A loop tyrosine on the target, a nucleoside 2-deoxyribosyltransferase from a marine sediment metagenome, meets several side chains of a 64-residue minibinder. Every structure and binding outcome here is computed, not measured.

Target: MRVYISHSIRGKHGINATKEQMERNNELAKSFSRLIKNYFIHIDFYVPGDHDEFVLIAYDKKYLTEAQILSVDCEIVDRCNFVIALVPDGYMSRGMRIEADYAAAHGIPVLIVDGFTKETVDTINGQLARSIR

Starting binder: MIELDDEEFRRLMRAFLRRFGRRGALRFLSKAADDNPNARRLYEAFRRFFEEYGSDEEIDRFLQ

Predicted structure:
């Protein structure tokens, strides 16, 4: 069972996000990822932010564009059983929408959640029951 | 032409191989190269590496 955790670095502020806002968004994603991995210990969660090589090397040194990095992520989504779209501020970034649209087009469910809550856990448990059939 | 040192190149190569394997990595980069000259340079670097290390076993040894 492999699950893709989609999240935004900039959140609702887009290109206007301050460094502080981006750090908070990354910490929310890291905290969510840590809590969910500890709760669902038998699921392989893929978190794009844990795999810095594409950002720190390929993107930052201009070998791949942002769109091409998103294509890497979509190829990974294709190998997952479902996607969790983490939207703590209710905003789905363009990159997240591309991943969600890709998943939908490929028959891969997308669960939209705003954080690590009982509702989120119940939603995931419902999807797990459907995905193992 | 590649601005990556050897360790950066190996890290990026390992990341691609773990996710896609050799064929998948080249397929992805070949597509990217059509739209992006920098991606073409990366594609050619990977392709030359795979030509030099012709088997998956040899690649695994090199990337250890």
């Amino acid at each position: 069972m492999r699950v893709y955790i989609s999240h935004s670095i900039r959140g609702k502020h887009g290109i206007n996000a301050t460094k502080e806002q981006m750090e908070r968004n990354n910490e929310l994603a890291k905290s969510f990822s840590r809590l969910i991995k500890n709760y669902f210990i038998h699921i392989d969660f893929y978190v794009p932010g844990d795999h810095d090589e594409f950002v720190l090397i390929a993107y930052d040194k201009k070998y791949l564009t942002e769109a091409q990095i998103l294509s890497v992520d979509c190829e990974i989504v294709d190998r997952c059983n479902f996607v969790i779209a983490l939207v703590p501020d209710g905003y789905m970034s363009r990159g997240m929408r591309i991943e969600a649209d890709y998943a939908a087009a490929h028959g891969i469910p997308v669960l939209i959640v705003d954080g690590f809550t009982k509702e989120t856990v119940d939603t995931i448990n419902g999807q797990l029951a459907r995905s193992i059939r | 032409m590649i601005e990556l040192d050897d360790e950066e190149f190996r890290r990026l190569m390992r990341a691609f191989l773990r996710r896609f394997g050799r064929r998948g990595a080249l397929r992805f980069l070949s597509k990217a190269a059509d739209d992006n000259p920098n991606a073409r340079r990366l594609y050619e670097a990977f392709r030359r590496f795979f030509e030099e290390y012709g088997s998956d076993e040899e690649i695994d040894r090199f990337l250890q």

Each mutant is made from the reference, the best design so far, initially the starting binder. Edited residues are the binder's; the residues they touch are the target's.

## Mutant 1

Gain, loss or no change from isoleucine in place of Leu4 and leucine in place of both Glu8 and Ala15? Leu4 touches Tyr63; Glu8, Ile57 and Lys61; Ala15, Glu53 and Phe54.

Prediction: Loss. No reliable pose emerges; removing the Lys61 salt bridge may contribute.

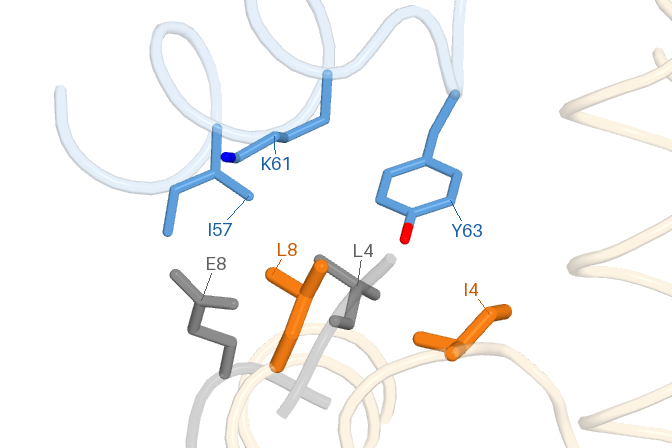
Glu8Leu and Leu4Ile (old gray, new orange) beside target Ile57, Lys61 and Tyr63 (blue). In every panel, a dashed line is a polar contact in that particular model; only those that persist from model to model count as bonds in the text.

## Mutant 2

Imagine tyrosine in place of Leu12 and glutamine in place of both Phe20 and Asn36. Leu12 lies against the Phe54 helix, Phe20 touches Val72 and Glu75, and Asn36 hydrogen-bonds to Gln68 and Tyr63's backbone. How would affinity compare?

Prediction: Lower. The binder's placement is too uncertain to show why.

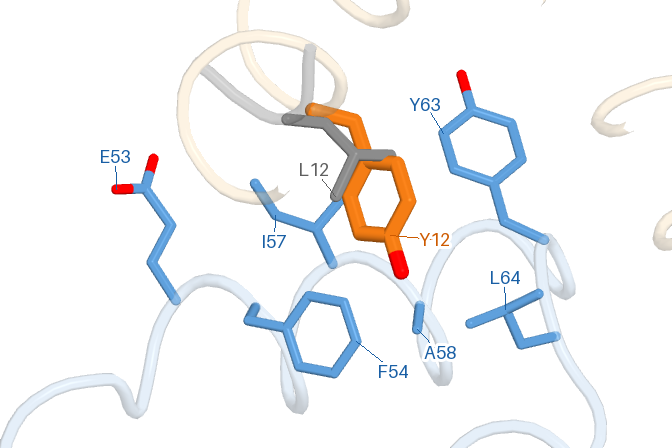
Leu12Tyr beside target Phe54, Ile57 and Ala58.

## Mutant 3

Is binding likely to be reinforced by methionine in place of Phe16, lysine in place of Arg19 and glutamate in place of Asp35? Phe16 touches Phe54, Arg19 hydrogen-bonds to Tyr46 and His51, and Asp35 grazes Gln68.

Prediction: No, likely undermined. The new contacts are unresolved.

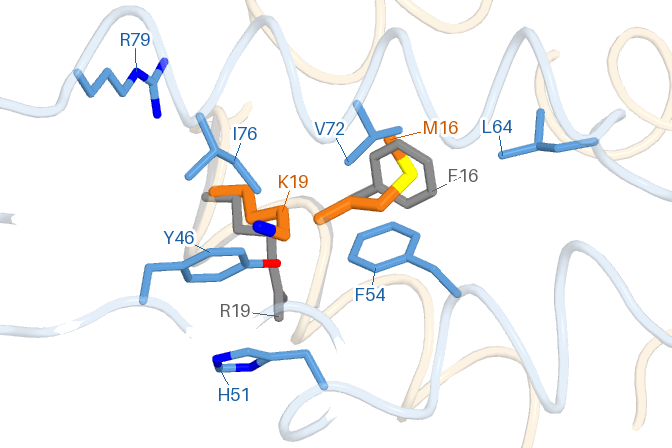
Arg19Lys and Phe16Met, overlaid on the reference pose, near target Tyr46, His51 and Phe54.

## Mutant 4

Gain, loss or no change from aspartate in place of Glu8, methionine in place of Phe28 and phenylalanine in place of Ala32? Glu8 pairs with Lys61; Phe28 covers Leu64, Ser71 and Val72; Ala32 meets Gln68.

Prediction: Gain, making this the reference. Phe32 spans Leu64, Gln68, Ser71 and Val72, Met28 meets Val72 and Glu75, and Asp8 keeps Lys61 while hydrogen-bonding to Tyr63. The new ring plausibly fills space alanine leaves empty, though no edit is isolated.

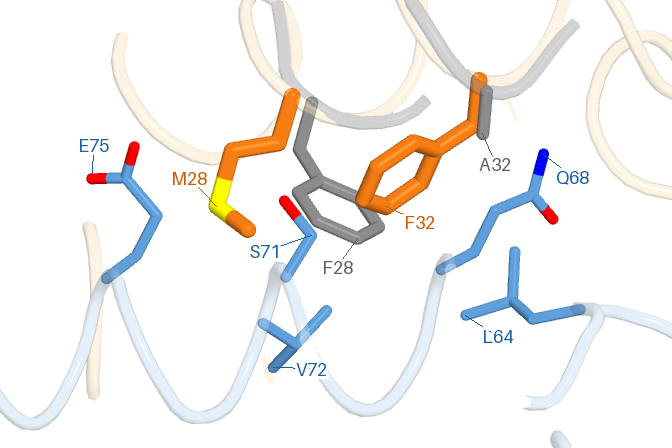
Ala32Phe and Phe28Met beside target Leu64, Gln68 and Val72.

## Mutant 5

Imagine phenylalanine in place of Leu12, methionine in place of Phe16 and leucine in place of Phe20. Leu12 touches Glu53, Ile57, Ala58 and Tyr63; both old rings touch Val72. How would affinity compare?

Prediction: Higher, and these edits carry forward. Phe12 trades Glu53 for Phe54 and Leu64, Met16 touches Phe54, and Leu20 touches Glu75. Aromatic bulk may be better spent in the hydrophobic patch facing position 12.

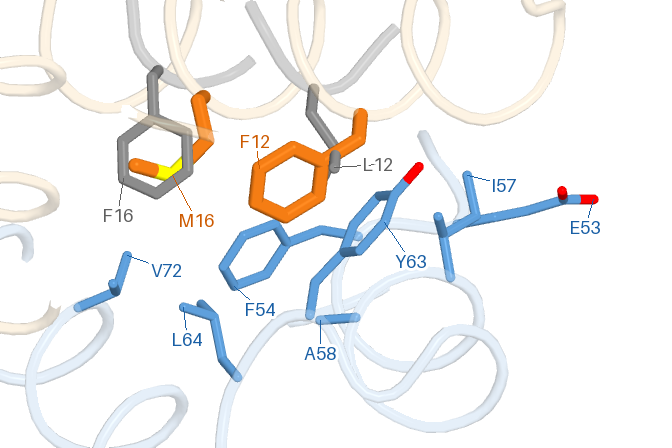
Leu12Phe and Phe16Met beside target Phe54, Tyr63 and Leu64.

## Mutant 6

Is binding likely to be reinforced by tryptophan in place of Asp8, phenylalanine in place of Arg11 and lysine in place of Arg19? The originals pair with Lys61, Glu53 and Asp52, respectively.

Prediction: No, likely undermined. Trp8 touches Ile57, Lys61 and Tyr63, and Phe11 meets Phe54, but packing apparently cannot repay the lost salt bridges.

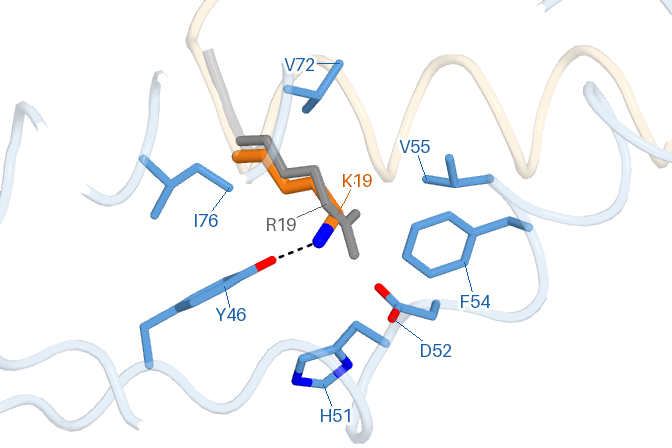
Arg19Lys near target Tyr46, Asp52 and Phe54.

## Mutant 7

Gain, loss or no change from lysine in place of Arg19, glutamate in place of Arg27 and leucine in place of Phe32? The arginines pair with Asp52 and Glu75; Phe32 reaches from Leu64 to Val72.

Prediction: Loss. Lys19 pairs with Asp73 and Glu27 with Arg79, but Leu32 loses Ser71 and Val72, which may matter more.

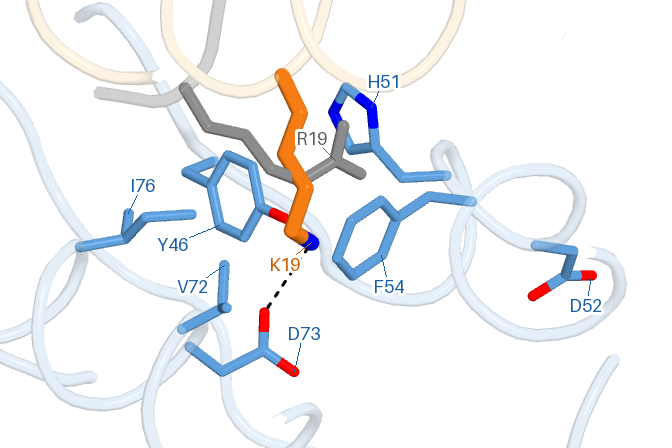
Arg19Lys near target Asp52 and Asp73.

## Mutant 8

Imagine tyrosine in place of both Arg27 and Met28, which contact Glu75, and phenylalanine in place of Leu42, which touches Tyr63. How would affinity compare?

Prediction: Lower. Phe42 keeps Tyr63, and Tyr28 hydrogen-bonds to Glu75, perhaps a poor exchange for Arg27's salt bridge, although binder Lys31 supplies another.

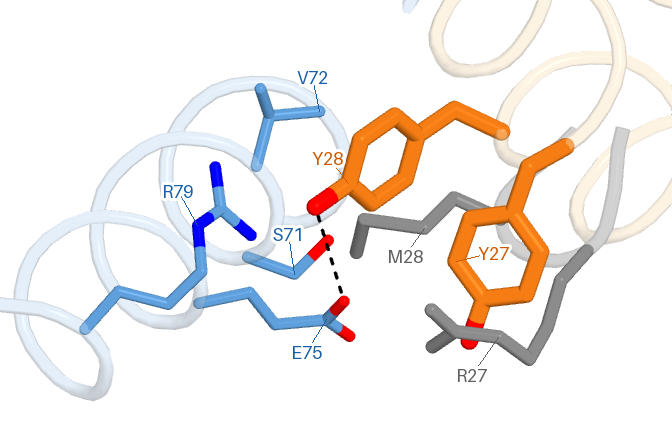
Met28Tyr and Arg27Tyr beside target Val72 and Glu75.

## Mutant 9

Is binding likely to be reinforced by leucine in place of Met28, isoleucine in place of Leu42 and valine in place of Ile59? Met28 touches Ser71, Val72 and Glu75; Leu42, Tyr63; Ile59, nothing consistently.

Prediction: No, likely about the same, so the reference stays. These conservative swaps preserve most of that packing.

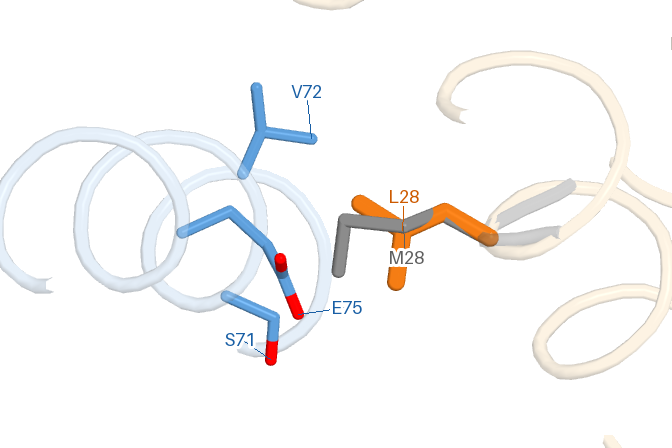
Met28Leu beside target Ser71, Val72 and Glu75.

## Mutant 10

Gain, loss or no change from phenylalanine in place of Met16, leucine in place of Phe32 and isoleucine in place of Leu42? The originals touch Phe54, the Leu64–Val72 patch and Tyr63, respectively.

Prediction: Loss. Phe16 adds Val72, but Leu32 holds only Gln68, probably too small to replace the ring.

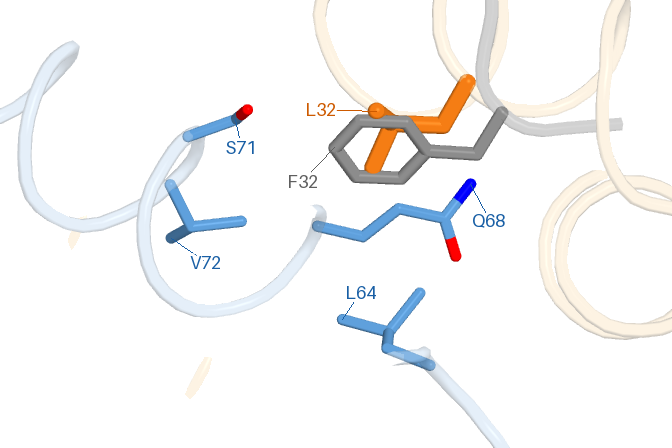
Phe32Leu beside target Leu64, Gln68 and Val72.

## Mutant 11

Imagine methionine in place of both Arg11 and Arg27, partners of Glu53 and Glu75, and leucine in place of Phe32 on the Leu64–Val72 patch. How would affinity compare?

Prediction: Lower. Both salt bridges vanish and Leu32 again reaches only Gln68; either change could contribute.

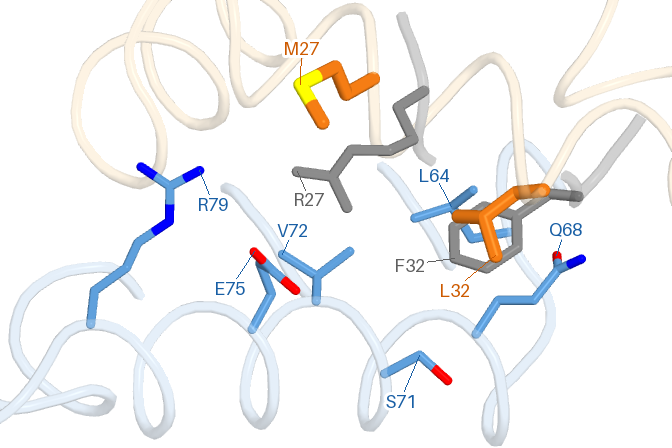
Phe32Leu and Arg27Met near target Gln68 and Glu75.

## Mutant 12

Is binding likely to be reinforced by tyrosine in place of Phe12, arginine in place of Leu20 and asparagine in place of Leu29? Phe12 occupies the Phe54 patch, Leu20 touches Glu75, and Leu29 grazes Leu64.

Prediction: No, likely greatly undermined. Tyr12 keeps the same neighbors, Arg20 pairs with Glu75 but approaches positive Arg79, and Asn29 loses touch. Hydroxyl burial and charge repulsion are possible costs.

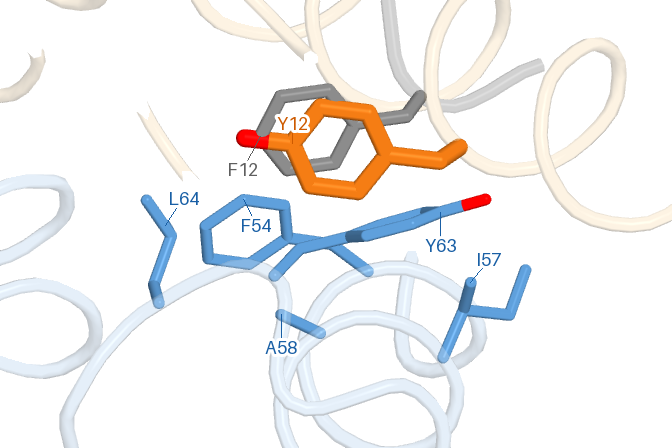
Phe12Tyr among target Phe54, Tyr63 and Leu64.

## Mutant 13

Gain, loss or no change from histidine in place of Phe12, tyrosine in place of Arg19 and leucine in place of Phe32? Both phenylalanines touch Leu64; Arg19 engages Tyr46 and Asp52.

Prediction: A large loss. No trustworthy pose results, but removing both hydrophobic rings and a charge together is plausibly too much.

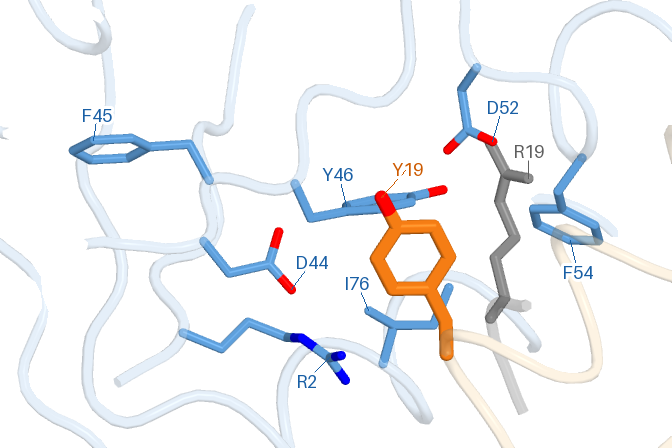
Arg19Tyr near target Asp44, Tyr46 and Asp52.

## Mutant 14

Imagine tyrosine in place of Arg27, glutamate in place of Lys31 and serine in place of Phe32. Arg27 pairs with Glu75, Lys31 lacks a regular partner, and Phe32 covers the Leu64–Val72 patch. How would affinity compare?

Prediction: Lower. Tyr27 and Glu31 make no lasting contact, and Ser32 meets only Gln68, probably leaving hydrophobic surface uncovered.

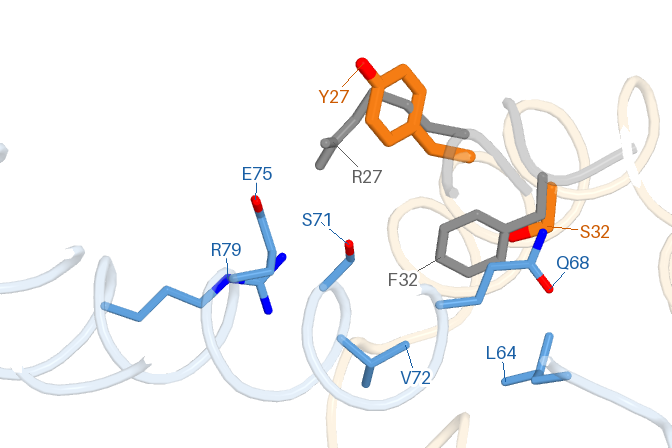
Phe32Ser and Arg27Tyr near target Gln68 and Glu75.

## Mutant 15

Is binding likely to be reinforced by lysine in place of Arg11, methionine in place of Leu42 and asparagine in place of Glu58? Arg11 contacts Glu53 and Ile57, Leu42 touches Tyr63, and Glu58 lies outside the interface.

Prediction: Yes, likely greatly reinforced; this becomes the reference. Lys11 keeps only Ile57, while flexible Met42 adds Leu64. Binder Ile2 and Phe9 settle against target Tyr63, and binder Arg19 switches from target Asp52 to Asp44 and Glu53. Closer packing around the tyrosine's loop may explain the edits' joint effect.

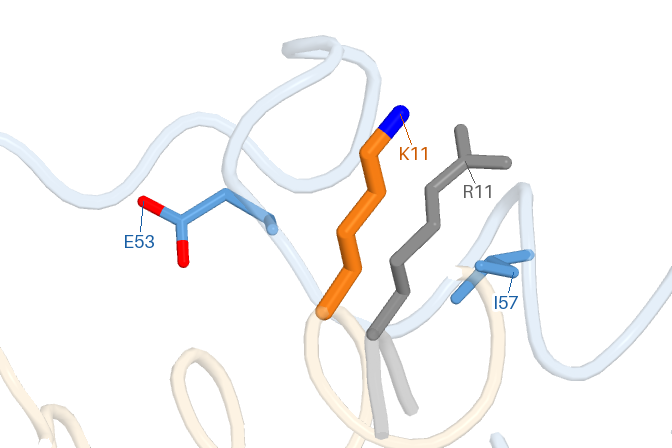
Arg11Lys beside target Glu53 and Ile57.

## Mutant 16

Gain, loss or no change from glycine in place of Ala15, serine in place of Ala25 and leucine in place of Met28? Ala15 touches Glu53 and Phe54; Ala25, nothing consistently; Met28, Ser71, Val72 and Glu75.

Prediction: A large loss. Gly15 only brushes Phe54, and the salt bridges to target Asp44 disappear. Leu28 is tolerated in mutant 9, so suspicion falls on glycine, and perhaps serine, loosening their helices.

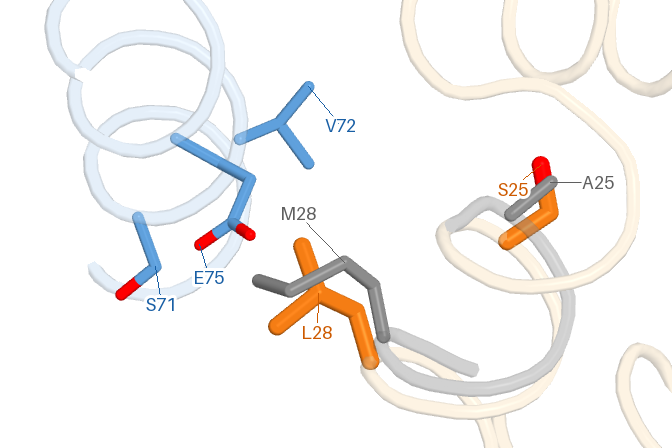
Met28Leu and Ala25Ser with target Ser71, Val72 and Glu75.

## Mutant 17

Imagine lysine in place of Met1, leucine in place of Met16 and serine in place of Leu20. Met1 grazes Tyr63, Met16 touches Phe54, and Leu20 rests against Glu75 and Arg79. How would affinity compare?

Prediction: Much lower. Lys1 makes a backbone hydrogen bond with Tyr63 and Leu16 keeps Phe54, but Ser20 merely skims Val72. Lost packing there and broken salt bridges to target Asp44 may be responsible.

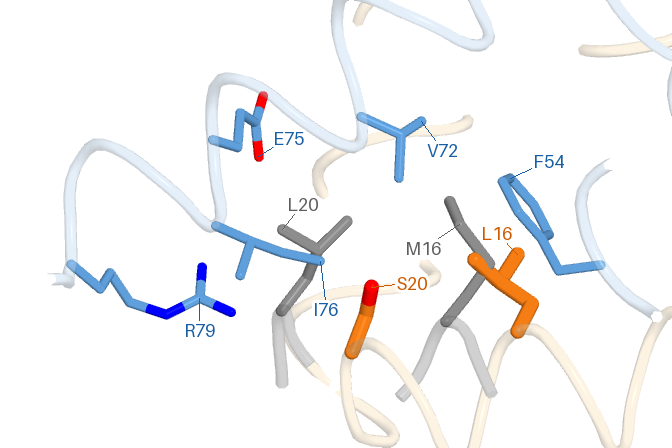
Leu20Ser and Met16Leu near target Phe54, Glu75 and Arg79.

## What the target wants

Mutant 15, which also carries the edits of mutants 4 and 5, is best overall, with a confidently modelled interface and far better predicted binding than the start.

Final binder: MIELDDEDFRKFMRAMLRRLGRRGALRMLSKFADDNPNARRMYEAFRRFFEEYGSDENIDRFLQ

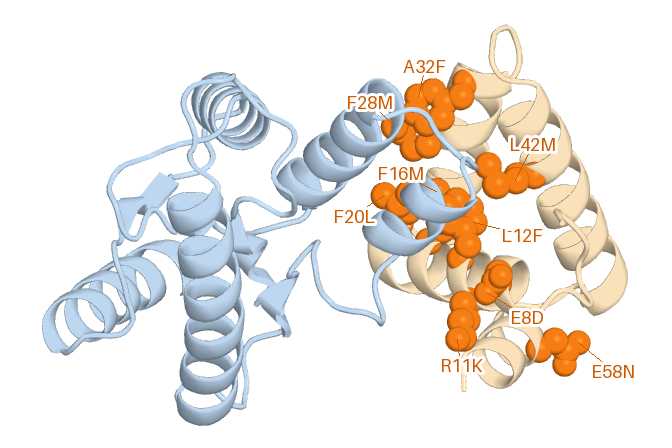
The final complex, target pale blue and binder pale orange, with changed side chains as orange spheres.

The predictions favor hydrophobic cover for the target's Phe54, Tyr63, Leu64 and Val72: phenylalanine at binder positions 12 and 32, supported by methionine at 16, 28 and 42, alanine at 15 and leucine at 20. Around this core they favor complementary charges, with binder Asp8 facing target Lys61, Arg27 facing target Glu75, and Arg18 and Arg19 facing target Asp44.

They disfavor designs with smaller side chains at binder position 32, polar ones at 12 or 20, glycine at 15, or replacements for Arg19 or Arg27. Because the edits always come in groups, each of these preferences is an inference.